The target was a CoA-binding protein from Crocinitomicaceae bacterium.

Target sequence: MNLAKKNTVLVLGASPNFNRYSYRAVTELNQQNYDVTAVGRRNGDINGIKIHQTIPTAQYDIITVYLNVQNQRLYEQKLIQLKPKRIILNPGAENPSFEKLAHKNGIEVIVACSLVMLSLRNFELKL

Starting nanobody, numbered sequentially along the chain: QVQLQESGGGLVQPGGSLRLSCAASGTTISEELMGWYRQAPGKERELVASIASGGFTEYAESVEGRFTISRDNVKNTLYLQMNSLKPEDTAMYYCRDWMSQSWGQGTQVTVSS

This is the structural model for those sequences.
């Protein structure tokens, strides 16, 4: 049953702390009717969305990253294997070597603030 | 309690420039996602520019290349430098702190010949 055509979004680096931008991103994505999966180090939920500690097996159209470079290393191969249409590295998550690797594998990587993109209503632009 | 006070608006001719300021208290601008919005008569409030804690900036397509967002961390003040102003830039301009969801009272910019 295909009720909607909204993209599936993985928030990598989600936090149950409402004072974190990743918390706000999960909340805003849910409010805009995206199919949101939250993955982070700590258990919890964000307004009813469970935070997983490992990436569930699924197809993700967009992955938005709230991890610094050191913490991204644990996920880089998995992110390539998932082959999303777009990876967003939020400010503070810039990773030039991964950007090159993902590009070589046909994955678009951009540096942008997901909350700003959601505010501009261009989160899915040219996807 | 976060408080934001905009200033620097005024009347200017097309092609002119203005610099808006947003003095902040109760928040540290360098640590937060901050932005400028505007609202023209009869239109919805729209995001114009943002600056993240690390200095990464983003702009609405309509102002890119003409407007520059910046901040002074010592004065805890956010700025919007507006160059090559057009009549369609006429609006009330507001600064915003995303985390506290705070808004200022706004400063009017009017561009007319």

All structures and binding outcomes described here were predicted by computation rather than measured.

## Design 1

Phe56Met, in the binder's CDR2, gave a large predicted loss relative to the starting nanobody. The phenyl ring had rested against the target's Pro91, Val111 and Ala112, whereas the methionine variant could not be placed reliably on the target. Hydrophobicity alone was apparently insufficient, and this patch may need a flat, rigid partner.

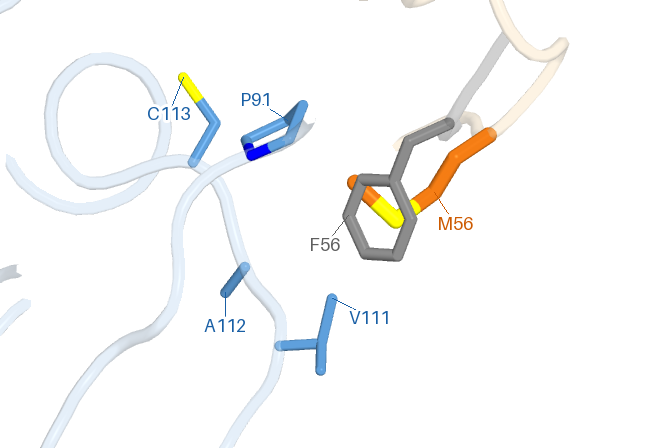
Phe56Met near the target's Pro91, Val111, Ala112 and Cys113, with the old side chain in gray, the new one in orange and target residues in blue. These views use one predicted model apiece and draw its polar contacts as dashes; only those that persist from model to model count as bonds in the text.

## Design 2

Glu58Gln, in CDR2, improved the modelled interface. Glutamate had hydrogen-bonded to the backbone of the target's Cys113 and lain against Ala112 and Val116. Glutamine kept the bond and packed against Cys113 and Val116, while the binder's Trp98 gained contact with the target's Ser119. A neutral amide is probably cheaper to bury than a carboxylate on this mostly nonpolar surface. This design became the current lead, and Gln58 was carried forward.

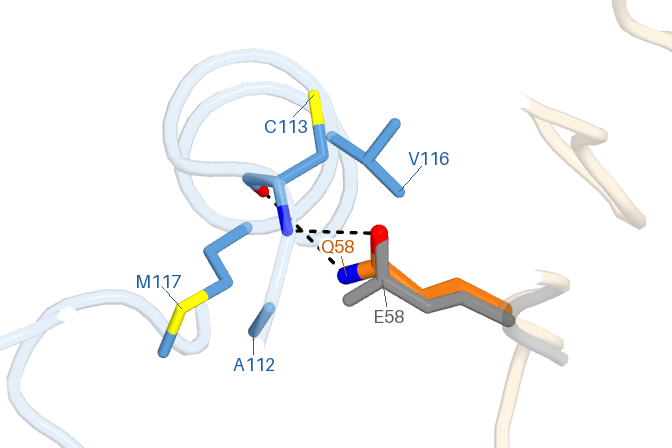
Glu58Gln with the target's Ala112, Cys113, Val116 and Met117.

## Design 3

Phe56Asn produced a predicted loss against the current lead. Asparagine only grazed the target's Val111 and Ala112 and did not reach Pro91, all of which phenylalanine had covered. The binder's Met99, in CDR3, also lost a contact that it made with the target's Arg20 in the current lead. A short polar side chain seemed a poor cover for this nonpolar patch.

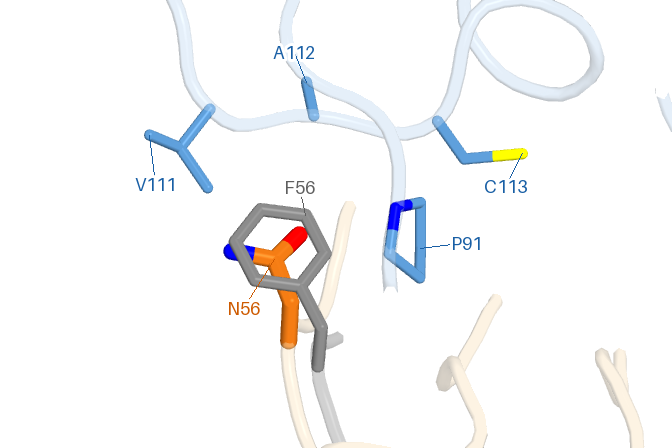
Phe56Asn with the target's Pro91, Val111, Ala112 and Cys113.

## Design 4

With Glu32Phe, in CDR1, the modelled interface deteriorated sharply. Glutamate had formed a hydrogen bond with the target's Tyr21, which phenylalanine could not replace and approached only marginally. The binder's Leu33 also separated from the target's Cys113, and Met99 from Arg20. The polar link may have helped to position the neighbouring residues.

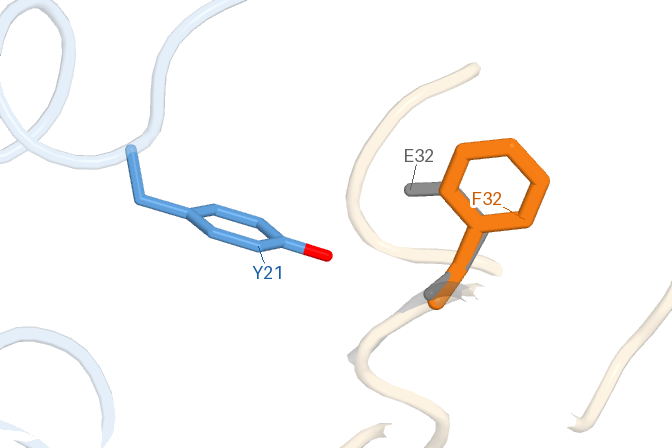
Glu32Phe with the target's Tyr21.

## Design 5

Tyr59Val, in CDR2, led to a predicted loss. Both tyrosine and valine made only glancing contact with the target's Leu120, so the contacts did not explain the result. An effect on the nanobody's own structure was possible.

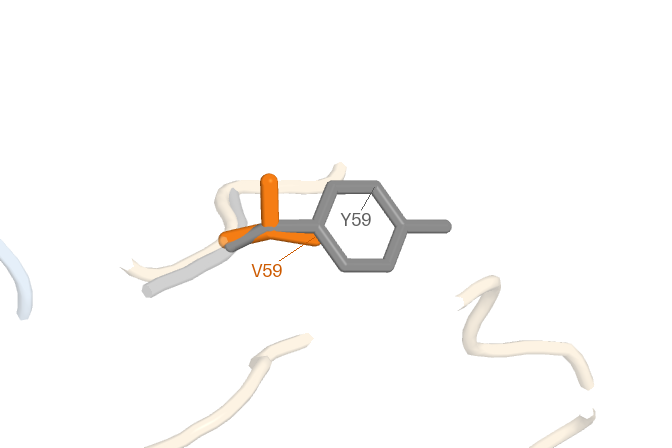
Tyr59Val, with no target residue close enough to be drawn.

## Design 6

Gln58Phe caused a large predicted loss. Glutamine had hydrogen-bonded to the backbone of the target's Cys113 and packed against Cys113 and Val116, but no dependable binding mode emerged with phenylalanine. The ring has no group able to make that bond, and its bulk may also have crowded the site.

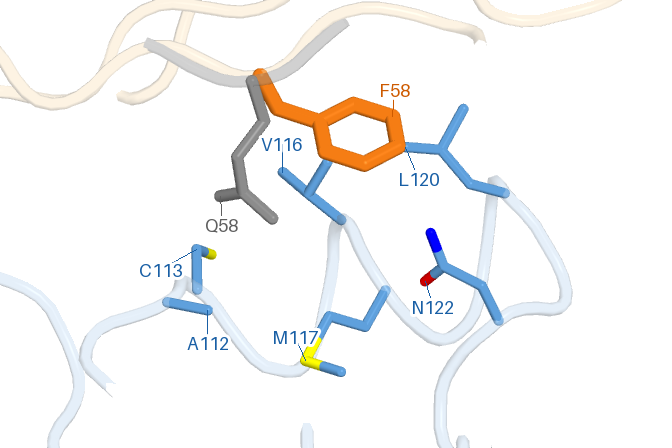
Gln58Phe laid onto the earlier design's pose, with the target's Ala112, Cys113, Val116, Met117, Leu120 and Asn122.

## Design 7

After Ser50Asn, in CDR2, the modelled interface deteriorated greatly. The small serine had sat against the target's Val116, and the position of the asparagine variant on the target was uncertain. There was probably little room for a larger polar group beside the valine, although only this substitution was tested.

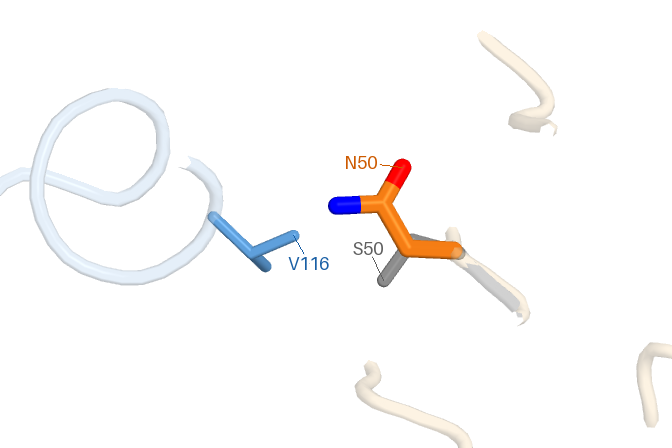
Ser50Asn laid onto the earlier design's pose, with the target's Val116.

## Design 8

A large predicted loss followed Gln58Trp. As with phenylalanine, the complex could not be modelled with confidence. Although the indole carries a hydrogen-bond donor, it is broad and rigid, and presumably could not reach the backbone of the target's Cys113 while fitting beside Val116 as glutamine had.

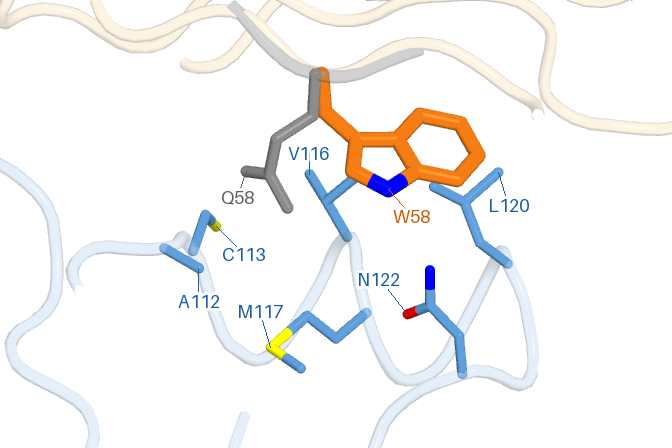
Gln58Trp laid onto the earlier design's pose, with the target's Ala112, Cys113, Val116, Met117, Leu120 and Asn122.

## Design 9

Leu33Met, in CDR1, resulted in a large predicted loss. Leucine had packed against the target's Tyr21, Cys113 and Val116, and its backbone had hydrogen-bonded to Tyr21. Methionine retained the bond and the packing with Tyr21 and Cys113, but met Leu115 instead of Val116. The binder's Met99 also lost the target's Arg20. These shifts were modest for so large an effect, but suggested that leucine's branched shape mattered.

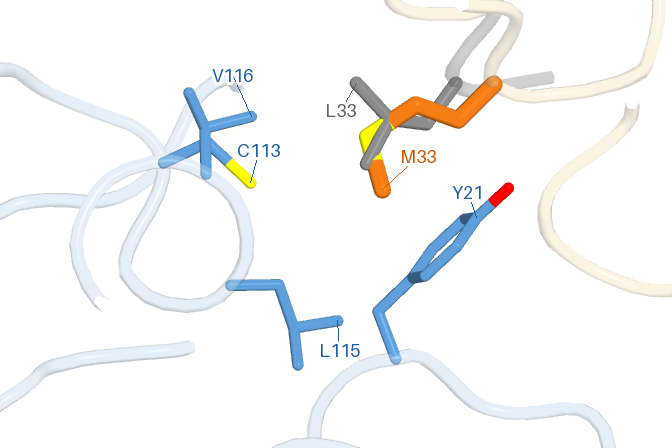
Leu33Met with the target's Tyr21, Cys113, Leu115 and Val116.

## Design 10

The modelled interface deteriorated severely with Phe56Lys. Lysine formed a hydrogen bond to the backbone of the target's Val111, but gave up phenylalanine's packing against Pro91, Val111 and Ala112. Contact between the binder's Met99 and the target's Arg20 also disappeared. The new bond apparently could not compensate for replacing the ring with a flexible, charged chain.

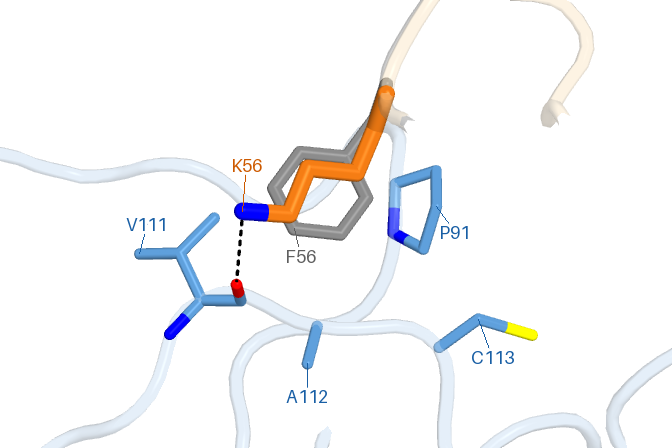
Phe56Lys with the target's Pro91, Val111, Ala112 and Cys113.

## Design 11

Trp98Tyr, in CDR3, left the modelled interface about as favorable as before. Tryptophan had lain against the target's helical Leu115, Val116 and Ser119, whereas tyrosine only brushed Tyr21, Arg24, Val116 and Ser119. Close packing at this position therefore seemed dispensable, at least with another aromatic residue in place. The current lead kept Trp98.

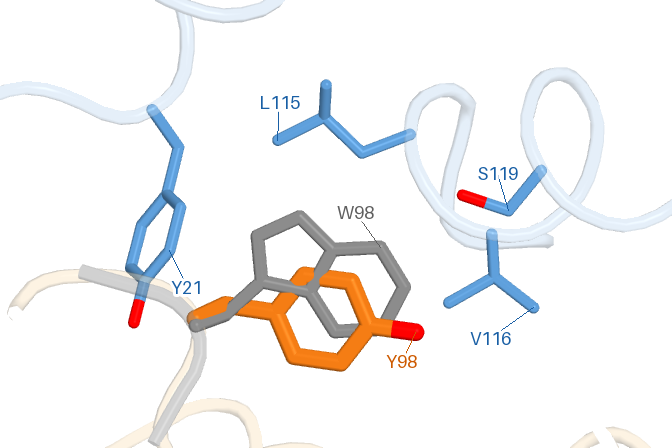
Trp98Tyr with the target's Tyr21, Leu115, Val116 and Ser119.

## Design 12

Leu33Lys brought a large predicted loss. Leucine had nestled among the target's Tyr21, Cys113 and Val116, and no reliable complex was obtained with lysine. Burying a charge among these side chains would be costly, and lysine, like methionine, lacks leucine's branching.

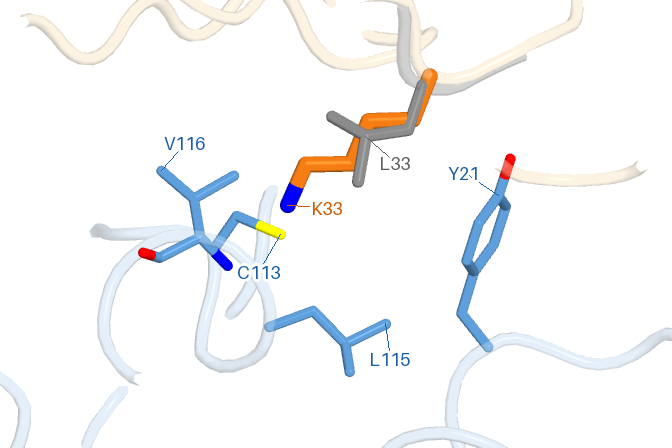
Leu33Lys laid onto the earlier design's pose, with the target's Tyr21, Cys113, Leu115 and Val116.

## Design 13

For Ala52Arg, in CDR2, the result was a large predicted loss. Alanine had contacted only the target's Pro91, and arginine extended this to Tyr21. However, the binder's Leu33 lost the target's Cys113, and Met99 lost Arg20. The long, positively charged side chain may have been hard to accommodate in these largely nonpolar surroundings, despite its added reach.

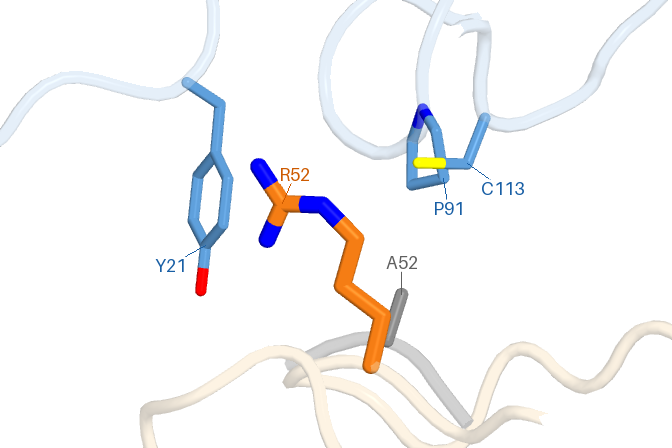
Ala52Arg with the target's Tyr21, Pro91 and Cys113.

## Design 14

Glu32Trp made the modelled interface deteriorate, though less than phenylalanine had. Glutamate's hydrogen bond to the target's Tyr21 again gave way to a faint contact. The binder's Met99 lost both its packing against the target's Arg20 and its backbone hydrogen bond to Arg24. Both aromatic substitutions suggested that Tyr21 was better served from this position by a polar partner than by a ring.

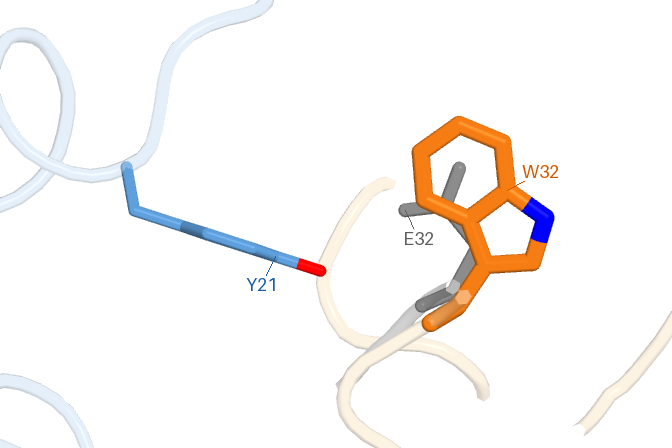
Glu32Trp with the target's Tyr21.

## Design 15

Met99Ser, in CDR3, gave a predicted loss. Methionine had stretched across the target's Asn19, Arg20, Tyr21 and Arg24, with a backbone hydrogen bond to Arg24, whereas serine scarcely reached Tyr21 and Arg24. The binder's Glu32 also lost its bond to the target's Tyr21, Leu33 its contact with Cys113, and Trp98 its contact with Ser119. The long side chain appeared to steady both CDR1 and CDR3 against the target.

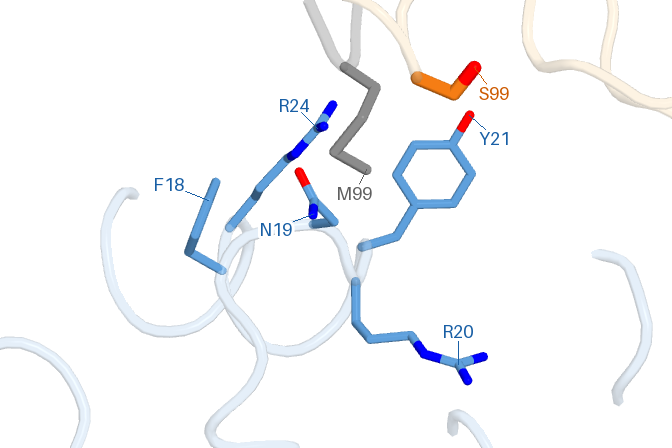
Met99Ser with the target's Phe18, Asn19, Arg20, Tyr21 and Arg24.

## Design 16

With Leu33Ala, the modelled interface deteriorated drastically, and the binding arrangement became uncertain. A methyl group was probably too small to span the target's Tyr21, Cys113 and Val116 as leucine had. Together with the methionine and lysine variants, this pointed to a site selective for size and shape as well as hydrophobicity.

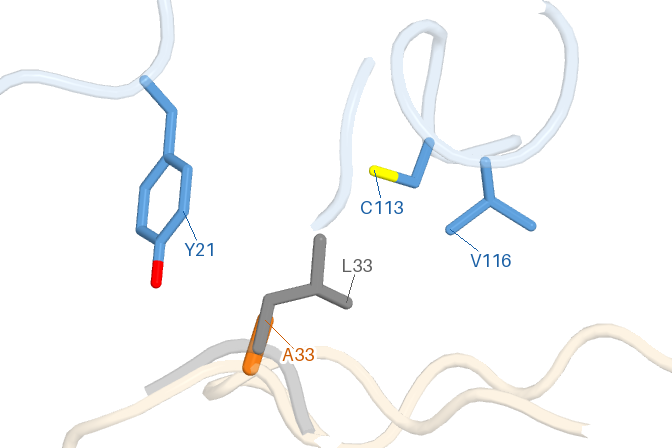
Leu33Ala laid onto the earlier design's pose, with the target's Tyr21, Cys113 and Val116.

## Design 17

Ala52His gave a predicted gain. Histidine preserved alanine's contact with the target's Pro91 and added packing against Tyr21 and Cys113, while the binder's Leu33 ceased to touch Cys113. Arginine had also reached Tyr21 and separated Leu33 from Cys113, but had not engaged the cysteine itself. The compact, mostly neutral imidazole probably filled the space without the cost of a long, charged chain. This design became the current lead, carrying both His52 and Gln58.

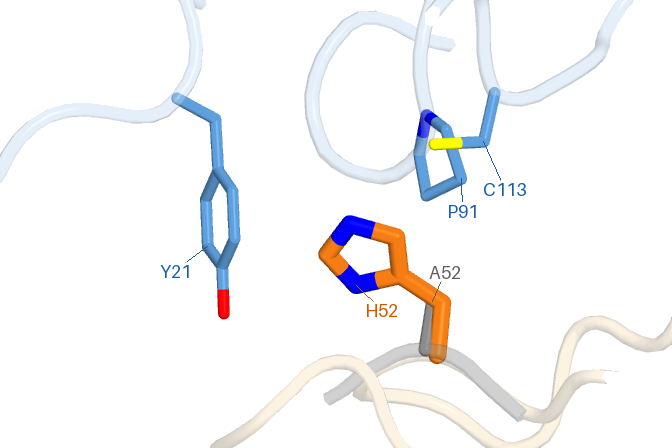
Ala52His with the target's Tyr21, Pro91 and Cys113.

## Design 18

Gln58Phe, now tested alongside His52, led to a large predicted loss. In the current lead, glutamine packed against the target's Ala112, Cys113 and Val116 and hydrogen-bonded to the Cys113 backbone. The phenylalanine variant again lacked a trustworthy placement, suggesting that the added packing from His52 did not relieve the need for a slender hydrogen-bonding residue here.

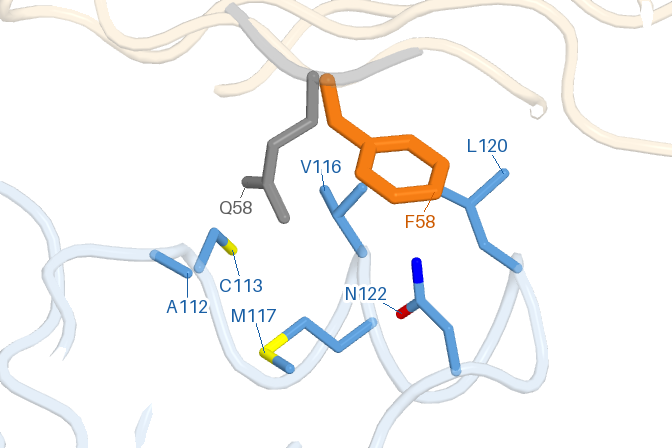
Gln58Phe laid onto the earlier design's pose, with the target's Ala112, Cys113, Val116, Met117, Leu120 and Asn122.

## Design 19

Phe56Tyr produced a predicted loss. Tyrosine kept the ring's packing against the target's Pro91, Val111 and Ala112 and added a hydrogen bond to the Val111 backbone, but the binder's Gln58 lost contact with the target's Ala112. The contacts only partly explained the outcome. Accommodating the hydroxyl may have cost more than its bond returned, and the edit was not kept.

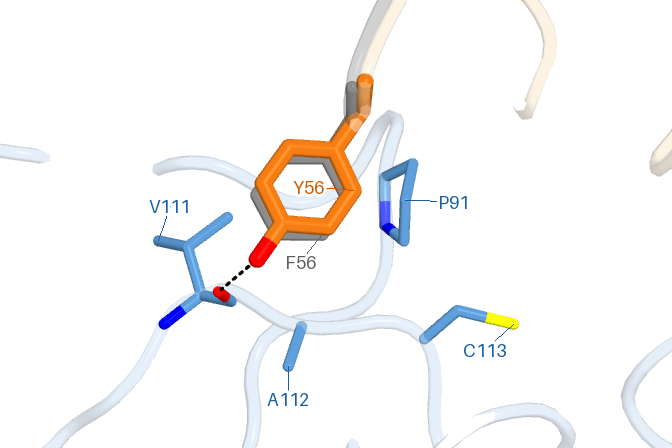
Phe56Tyr with the target's Pro91, Val111, Ala112 and Cys113.

## Final design and target preferences

Design 17, which combined Glu58Gln and Ala52His, was the best overall. It showed a large predicted gain over the starting nanobody, and its interface was modelled with confidence.

Final sequence: QVQLQESGGGLVQPGGSLRLSCAASGTTISEELMGWYRQAPGKERELVASIHSGGFTQYAESVEGRFTISRDNVKNTLYLQMNSLKPEDTAMYYCRDWMSQSWGQGTQVTVSS

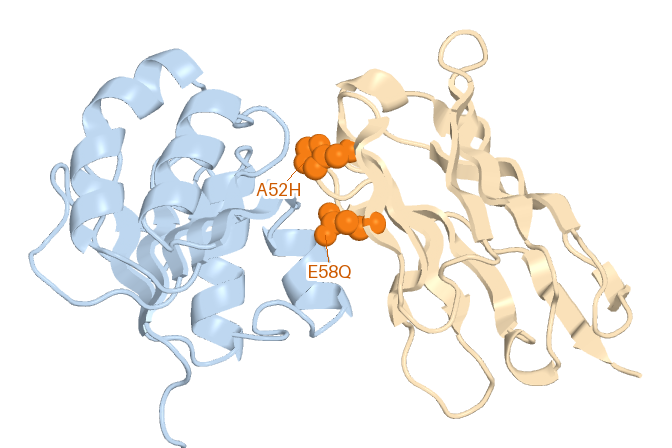
The whole final complex, with the target in pale blue, the binder in pale orange and the side chains that differ from the start as orange spheres.

The predictions favored close, mostly uncharged coverage of the target's Pro91 and its stretch from Val111 to Leu120. In the binder's CDR2, this meant a plain phenyl ring at 56 over Pro91, Val111 and Ala112, a neutral amide at 58 bonded to the Cys113 backbone, and a compact histidine at 52 among Tyr21, Pro91 and Cys113. Small Ser50 was preferred to asparagine beside the target's Val116. The binder's framework Leu47 lay against the target's Val116, Ser119 and Leu120, but was never varied.

Around the target's Tyr21, the predictions favored the binder's Glu32 as a hydrogen-bond partner, branched Leu33 bridging to Val116, and long Met99 extending to Asn19 and Arg24. Binder position 98 accepted either tryptophan or tyrosine, while Tyr59 was preferred to valine for reasons that remained unclear.

The predictions disfavored aromatic residues at binder positions 32 and 58, positive charges at 33, 52 and 56, small residues at 33 and 99, and methionine in place of Leu33 or Phe56. New hydrogen bonds from position 56 to the target's Val111 backbone brought no predicted gain, so fit and chemical match appeared to matter more than simply adding contacts.